Designing a minibinder for a GNAT family acetyltransferase

This site on a GNAT family acetyltransferase from unclassified Lachnospiraceae poses a mixed chemical problem. A binder must cover exposed hydrophobic side chains while compensating nearby arginines and serines for the water they lose.

Target sequence: MTKREDLLSLGFYERSPYTGSDGQMRYRIAKEEDKEAGTKELVCTIWPGPYSFDHTDDTQKITFRADFSEDGMNEIITWLNQKSDDYQDNPAYGIHD

Starting binder, 81 residues: SILEKAIEAALDSFFKLVEDNEDVLTVTQLELIRNNYKRDFIYDPPASDEMKKKVIKALKKVEKKYQKRFDRIKKRIEKRQ

Predicted starting complex, target first:
Amino acid sequence: MTKREDLLSLGFYERSPYTGSDGQMRYRIAKEEDKEAGTKELVCTIWPGPYSFDHTDDTQKITFRADFSEDGMNEIITWLNQKSDDYQDNPAYGIHD
Amino acid sequence: SILEKAIEAALDSFFKLVEDNEDVLTVTQLELIRNNYKRDFIYDPPASDEMKKKVIKALKKVEKKYQKRFDRIKKRIEKRQ
């Protein structure tokens, strides 16, 4: 399960993406900003581990978008926890941190 | 060695990331980033279990080189917190 303290501050996401894990589920949280539209979003992508975002095929990635806010972080946490069990029985992933 | 030099380059990227964000990190968050960065390095790109063991050993050998730099960042964050 993912808790708010497992994730970084909005101040971090203003500058940098973050890749983390919930067991076998990998996730990446990043800012996407469209200054012409006046929108700023948190974009969370998940995929089955153990490899990085860049070394995982895009067909294995699904994405959730939320407002760039603490409410958006809470929505991301809810979504990550809804998806988490789908990823924990990956037989190819045998090494733990 | 070639593997140790690759690890040193990856550590330079890690330190740039955390130093650029030092003012918005807690110590707990610094440790989360460090642990995740090590996991990515061990598993990326896909490699045999034998190669992963070699990477783990080389990473431990190189960690001594960066430990003082990491501790200085940690102490600066502790003083702000």
């Amino acid at each position: 399960m993912t808790k708010r303290e497992d994730l970084l501050s909005l101040g971090f996401y203003e500058r940098s993406p973050y890749t983390g894990s919930d067991g076998q589920m990998r996730y990446r949280i990043a800012k996407e900003e469209d200054k012409e539209a006046g929108t700023k979003e948190l974009v969370c992508t998940i995929w089955p581990g153990p490899y990085s975002f860049d070394h995982t095929d895009d067909t294995q990635k699904i994405t959730f978008r939320a407002d760039f806010s603490e409410d958006g972080m809470n929505e991301i946490i809810t979504w990550l926890n809804q998806k988490s069990d789908d990823y924990q029985d990956n037989p190819a992933y045998g090494i733990h941190d | 060695s070639i593997l140790e030099k690759a690890i040193e380059a990856a550590l330079d990227s890690f330190f740039k990331l955390v130093e650029d964000n030092e003012d918005v990190l807690t110590v707990t968050q610094l440790e989360l980033i460090r642990n995740n960065y090590k996991r990515d390095f061990i598993y990326d790109p896909p490699a045999s279990d034998e190669m992963k063991k070699k990477v783990i050993k080389a990473l431990k050998k190189v960690e001594k080189k960066y430990q003082k730099r990491f501790d200085r960042i940690k102490k600066r964050i502790e003083k702000r917190q």

All structures and binding outcomes here come from computation, and none has been measured. Residues belong to the binder unless marked as the target's. Each design is compared with the current lead, initially the starting binder.

Problem. What does L17Q+D23N+D40E do, spanning helix 1, the following loop and helix 2?

Solution. It is predicted to be harmful. Leu17 originally grazes target Phe12 and Ser16, while Asp23 and Asp40 form salt bridges with target Arg15 and Arg26, respectively. The new design cannot be placed reliably, so the cause is unresolved.

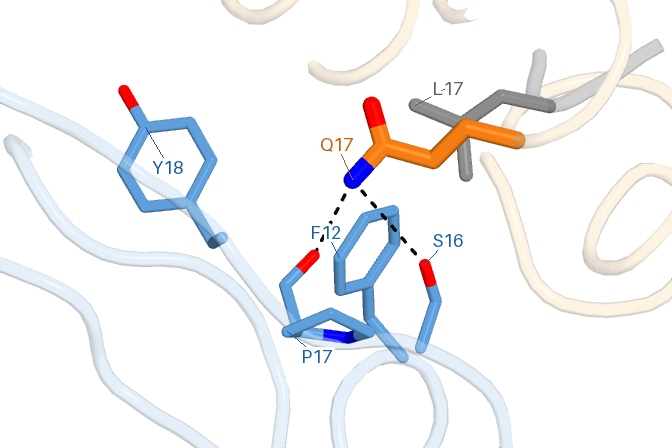
L17Q is shown with the old side chain gray, the new one orange, and target residues, including Phe12 and Ser16, blue. Each close-up shows one of several predicted models, with close polar atoms joined by dashes; the text goes by what most predictions agree on, which may be fewer bonds.

Problem. How does N36Y fare in helix 2?

Solution. The design is predicted to bind more weakly. Asn36 hydrogen-bonds to the target's Arg26 and Thr19 backbone, whereas tyrosine only rests against target Gly20. Losing these polar bonds, plus the one from Asn21 to target Ser16, probably outweighs the gains.

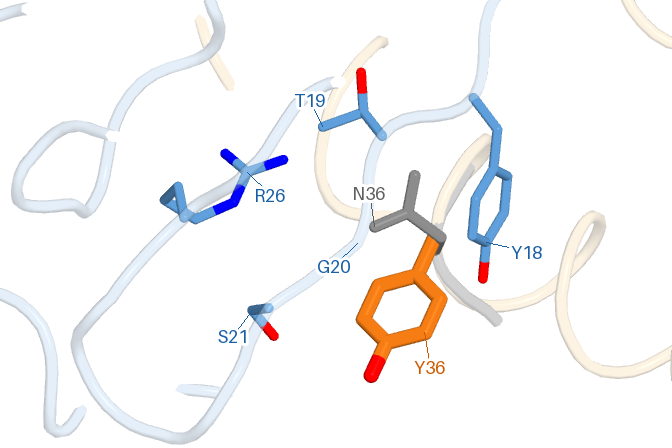
N36Y is shown beside target Thr19, Gly20 and Arg26.

Problem. What follows from K52F in helix 3?

Solution. Predicted binding is about the same. Lys52 skims target Tyr51 and Ile95, and phenylalanine settles against target His96, apparently to little benefit. The current lead stands.

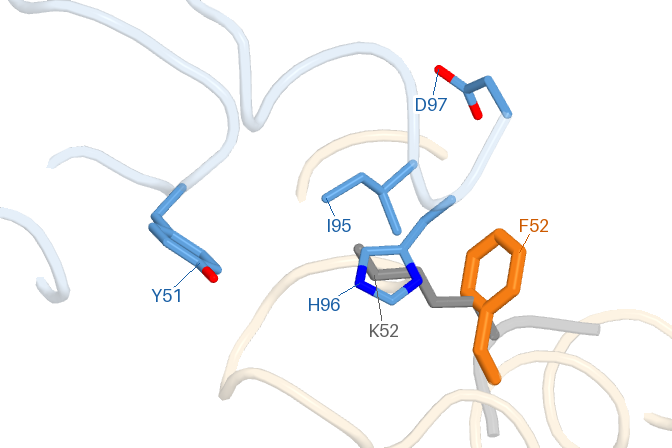
K52F is shown near target Tyr51, Ile95 and His96.

Problem. What is the effect of N36E in helix 2?

Solution. It is expected to enhance affinity, and it enters the current lead. Glutamate exchanges asparagine's hydrogen bonds for a salt bridge with target Arg26 and a hydrogen bond to target Ser21, while lying along target Tyr18, Thr19 and Gly20. Its reach and negative charge seem to suit these strands better than an amide or a ring.

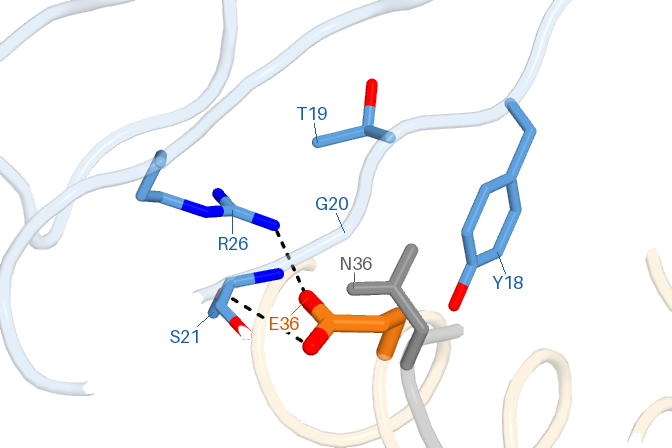
N36E is shown with target Tyr18 through Ser21 and Arg26.

Problem. How does the charge reversal D20K in helix 1 turn out?

Solution. The predicted effect is positive, and the replacement is kept. Lysine retains aspartate's backbone hydrogen bond to target Arg15, adds a bond to that arginine's backbone and packs against it. Whether the gain comes from adding lysine or removing aspartate is unclear.

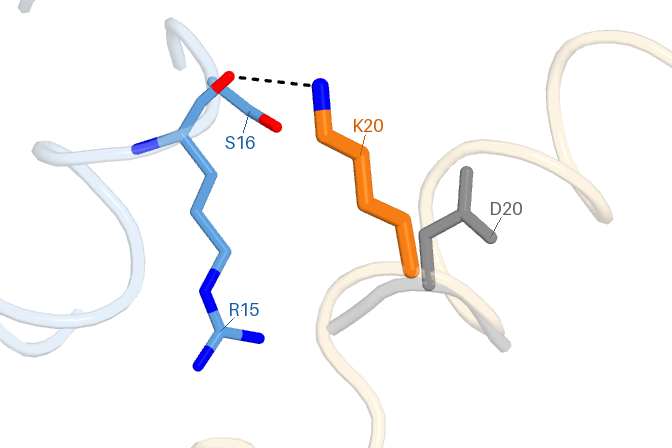
D20K is shown beside target Arg15 and Ser16.

Problem. What does D12K do in helix 1?

Solution. It is predicted to be harmless but brings no gain, so it is dropped. Neither side chain holds a lasting contact with the target.

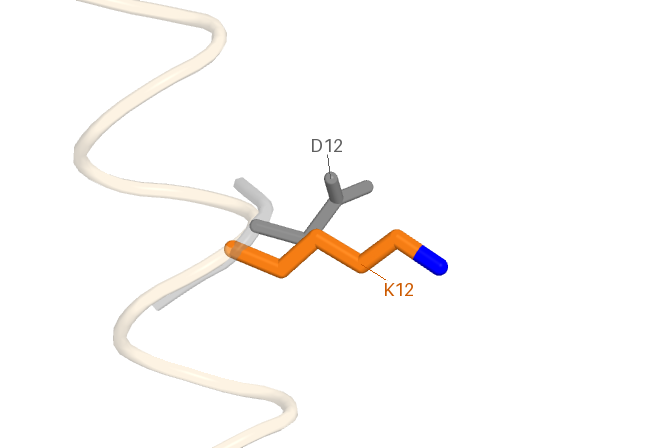
D12K is shown with no target residue close enough to draw.

Problem. How does L17V+L32M+A47S fare, in helix 1, helix 2 and the loop beyond?

Solution. This design is predicted to bind more tightly and becomes the current lead. Val17 and Met32 meet the same partners as the leucines, target Phe12 and Asp6, and position 47 stays off the interface. Asp40 newly touches target Ser52. The fit may be subtly better, but no single replacement can take credit.

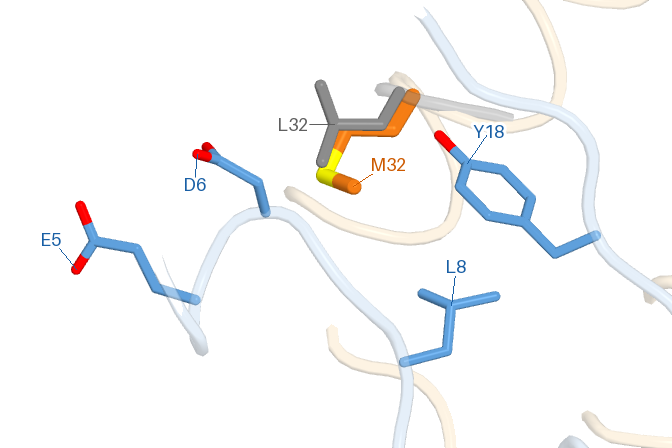
L32M is shown near target Asp6, Leu8 and Tyr18.

Problem. What comes of T28K+K38S+P46S, in helix 2 and the following loop?

Solution. The combination is expected to hurt. Lys28 gains a salt bridge with target Glu5, and position 38 remains out of contact. However, Ser46 gives up proline's packing against target Tyr51, and Asp44 loses its hold on target Ser52. Proline's rigidity may keep this loop in position.

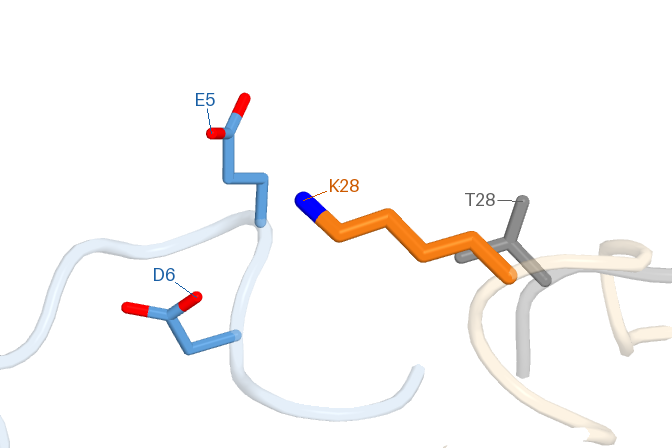
T28K is shown beside target Glu5 and Asp6.

Problem. What does M32G do in helix 2?

Solution. It is expected to reduce affinity. Methionine lies against target Asp6, whereas glycine only brushes target Tyr18. Despite new contacts elsewhere, removing the side chain probably costs both packing and helix stability.

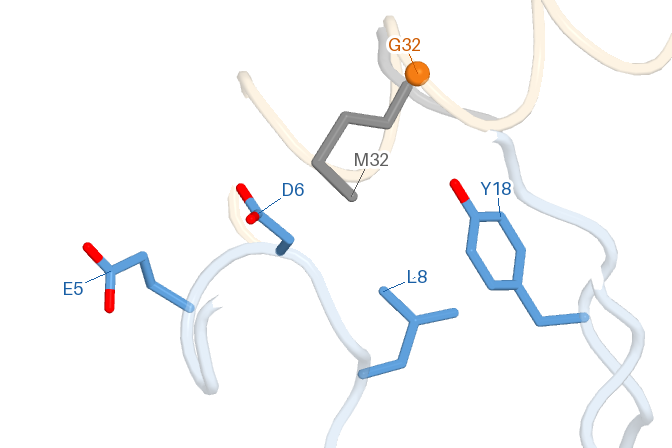
M32G is shown near target Asp6, Leu8 and Tyr18.

Problem. How does K20I in helix 1 compare?

Solution. The predicted effect is neutral, and Lys20 stays. Isoleucine keeps the backbone hydrogen bond to target Arg15 but loses lysine's extra contacts. The earlier gain may therefore owe more to removing aspartate than to anything specific to lysine.

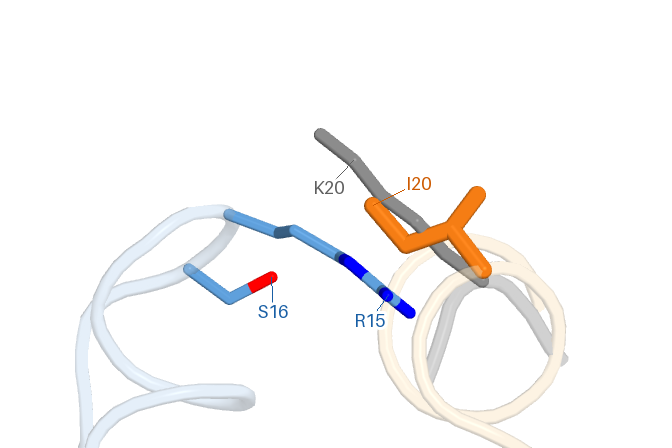
K20I is shown beside target Arg15 and Ser16.

Problem. What happens with N21D+M32V+R39Y, across helices 1 and 2?

Solution. It is predicted to be very harmful. In the current lead, Asn21 and Arg39 hydrogen-bond to target Ser16 and Ser21, respectively, and Met32 touches target Asp6. No dependable arrangement emerges for the new complex. Placing a charge against target Phe12, where Asn21 packs, is one possible cause.

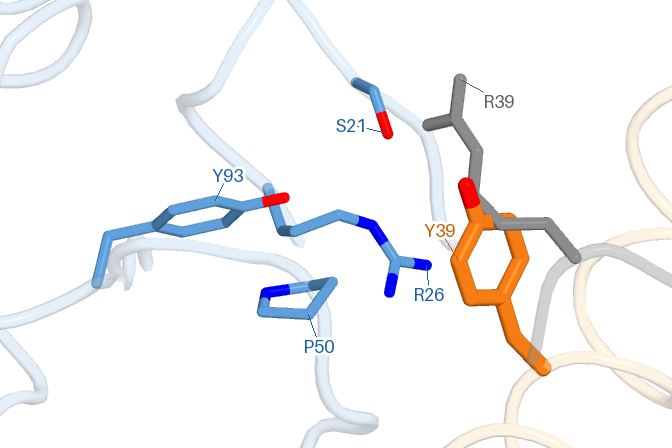
R39Y is shown among target Ser21, Arg26, Pro50 and Tyr93.

Problem. What is the effect of V17R in helix 1?

Solution. The design is predicted to bind far more weakly. Valine packs against target Phe12, whereas arginine merely grazes target Ser16, and contacts with target Arg15 and Ser52 also slip. Since leucine too can meet the ring, this position appears to need a hydrophobic side chain.

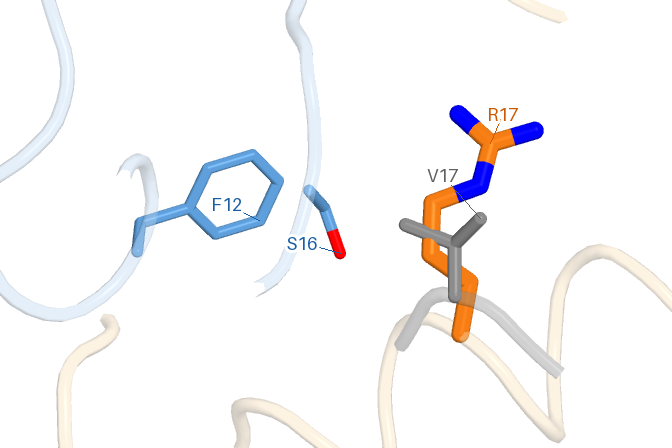
V17R is shown beside target Phe12 and Ser16.

Problem. How does N21I+I33V+P46D fare, in helix 1, helix 2 and the loop beyond?

Solution. The predicted effect is strongly negative. Ile21 cannot make asparagine's hydrogen bond to target Ser16, the shorter Val33 no longer reaches target Leu8, and Asp46 leaves target Tyr51. Val17 and Lys20 also lose contacts. These losses may add up, though their shares are unknown.

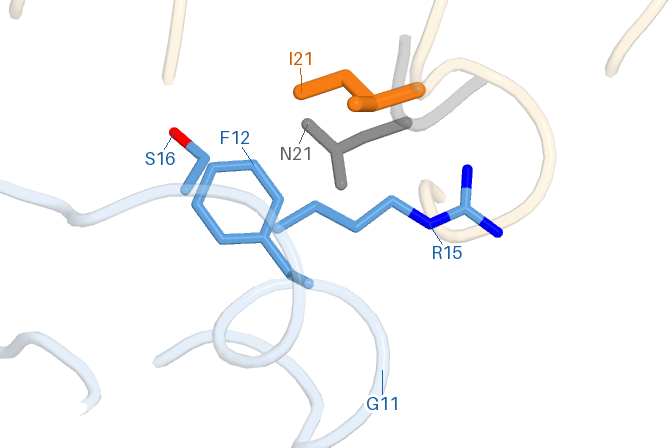
N21I is shown near target Phe12, Arg15 and Ser16.

Problem. What does I33V+E36K+R39I do within helix 2?

Solution. It is predicted to be harmless, without displacing the current lead. Val33 loses target Leu8, and Lys36 loses the salt bridge with target Arg26 but hydrogen-bonds to target Ser21, as Arg39 does in the current lead. Ile39 makes no lasting contact. Removing Arg39's positive charge from beside target Arg26 may offset the losses.

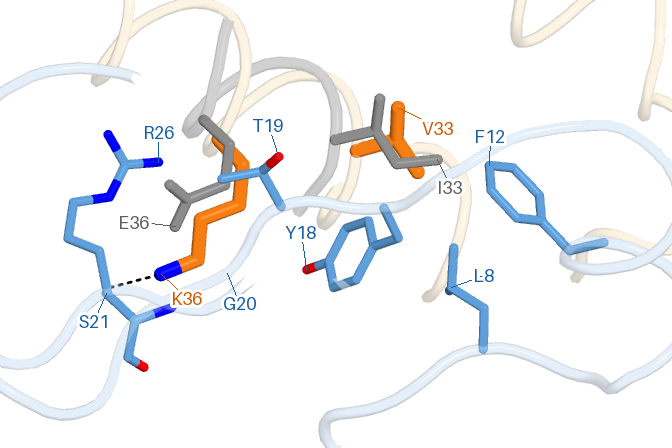
E36K and I33V are shown with target Leu8, Tyr18, Ser21 and Arg26.

Problem. What about V24A+I33V+E36K, in the first loop and helix 2?

Solution. This set is expected to reduce affinity greatly. Ala24 still touches target Gly11 and Phe12, but Val33 loses target Leu8 and Lys36 keeps only target Tyr18. With Arg39 retained, Lys36 may crowd positive charge near target Arg26. The smaller Ala24 could also contribute.

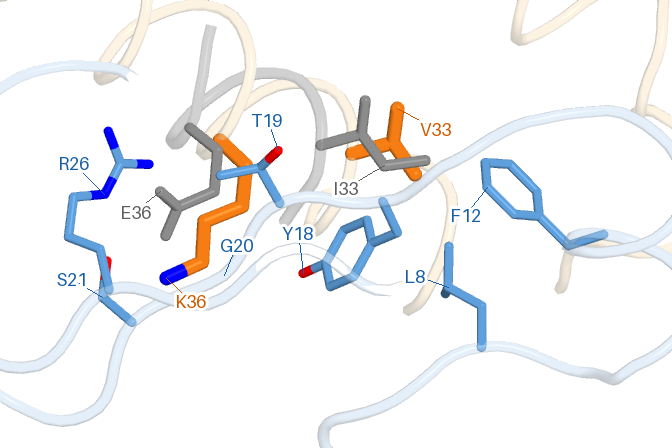
E36K and I33V are shown with target Leu8, Phe12, Tyr18 and Arg26.

Problem. How does E31Y fare in helix 2?

Solution. It is predicted to be helpful and joins the current lead. Neither glutamate nor tyrosine consistently touches the target, so the contacts do not explain the gain.

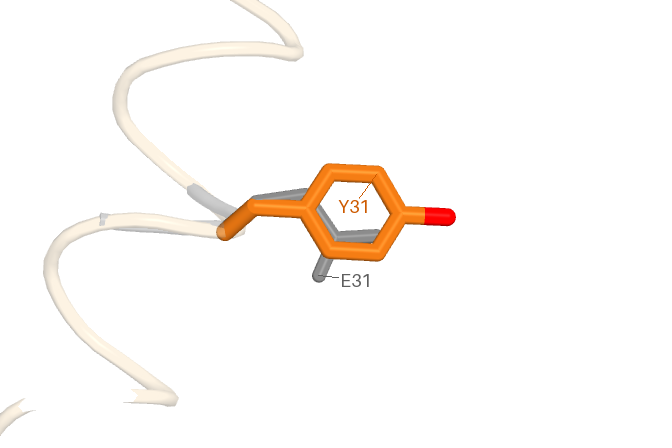
E31Y is shown with no target residue near enough to draw.

Problem. What does P45N do in the loop after helix 2?

Solution. Predicted binding is essentially unchanged, and Pro45 stays. Its glancing contact with target His55 disappears, as does the packing of Pro46 against target Tyr51, suggesting that neither contact is essential.

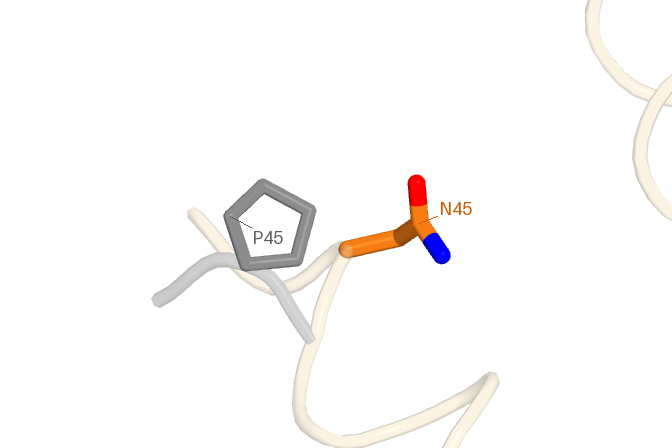
P45N is shown with the old binder laid onto the new pose and no target residue close enough to draw.

Problem. How does D12K in helix 1 behave in the current lead?

Solution. The predicted effect is again neutral, and it is not kept. Position 12 remains off the interface, although Glu36 regains a hydrogen bond to target Ser21.

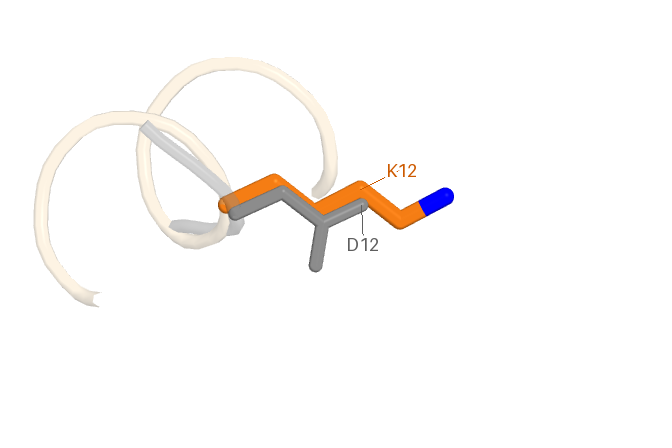
D12K is shown with no target residue within drawing range.

The best design carries L17V+D20K+E31Y+L32M+N36E+A47S. It is predicted to bind far more tightly than the start, with a confidently modelled interface.

Final sequence: SILEKAIEAALDSFFKVVEKNEDVLTVTQLYMIRNEYKRDFIYDPPSSDEMKKKVIKALKKVEKKYQKRFDRIKKRIEKRQ

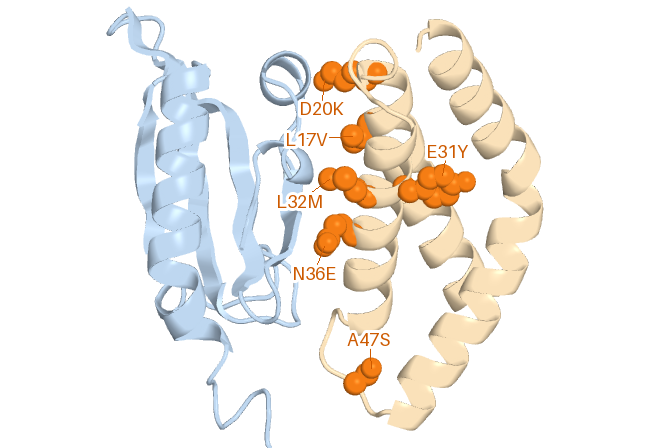
The final complex is shown with the target pale blue, the binder pale orange and side chains that differ from the start as orange spheres.

The predictions favor hydrophobic cover for target Phe12 from Val17, Val24, Leu25 and Ile33, bordered by Asn21 bonding to target Ser16 and Asp23 pairing with target Arg15. They favor lysine or isoleucine over aspartate at 20, and a substantial side chain such as methionine at 32. Acidic Glu36 and Asp40 meet target Arg26, while Tyr43, Asp44 and Pro46 engage the target's Pro50, Tyr51, Ser52 and His55. Tyr31 is favored without an evident contact.

They disfavor arginine at 17, glycine at 32 and tyrosine at 36. Less certainly, because the replacements come in groups, they argue against replacing Asn21 or Pro46, or placing Lys36 alongside Arg39.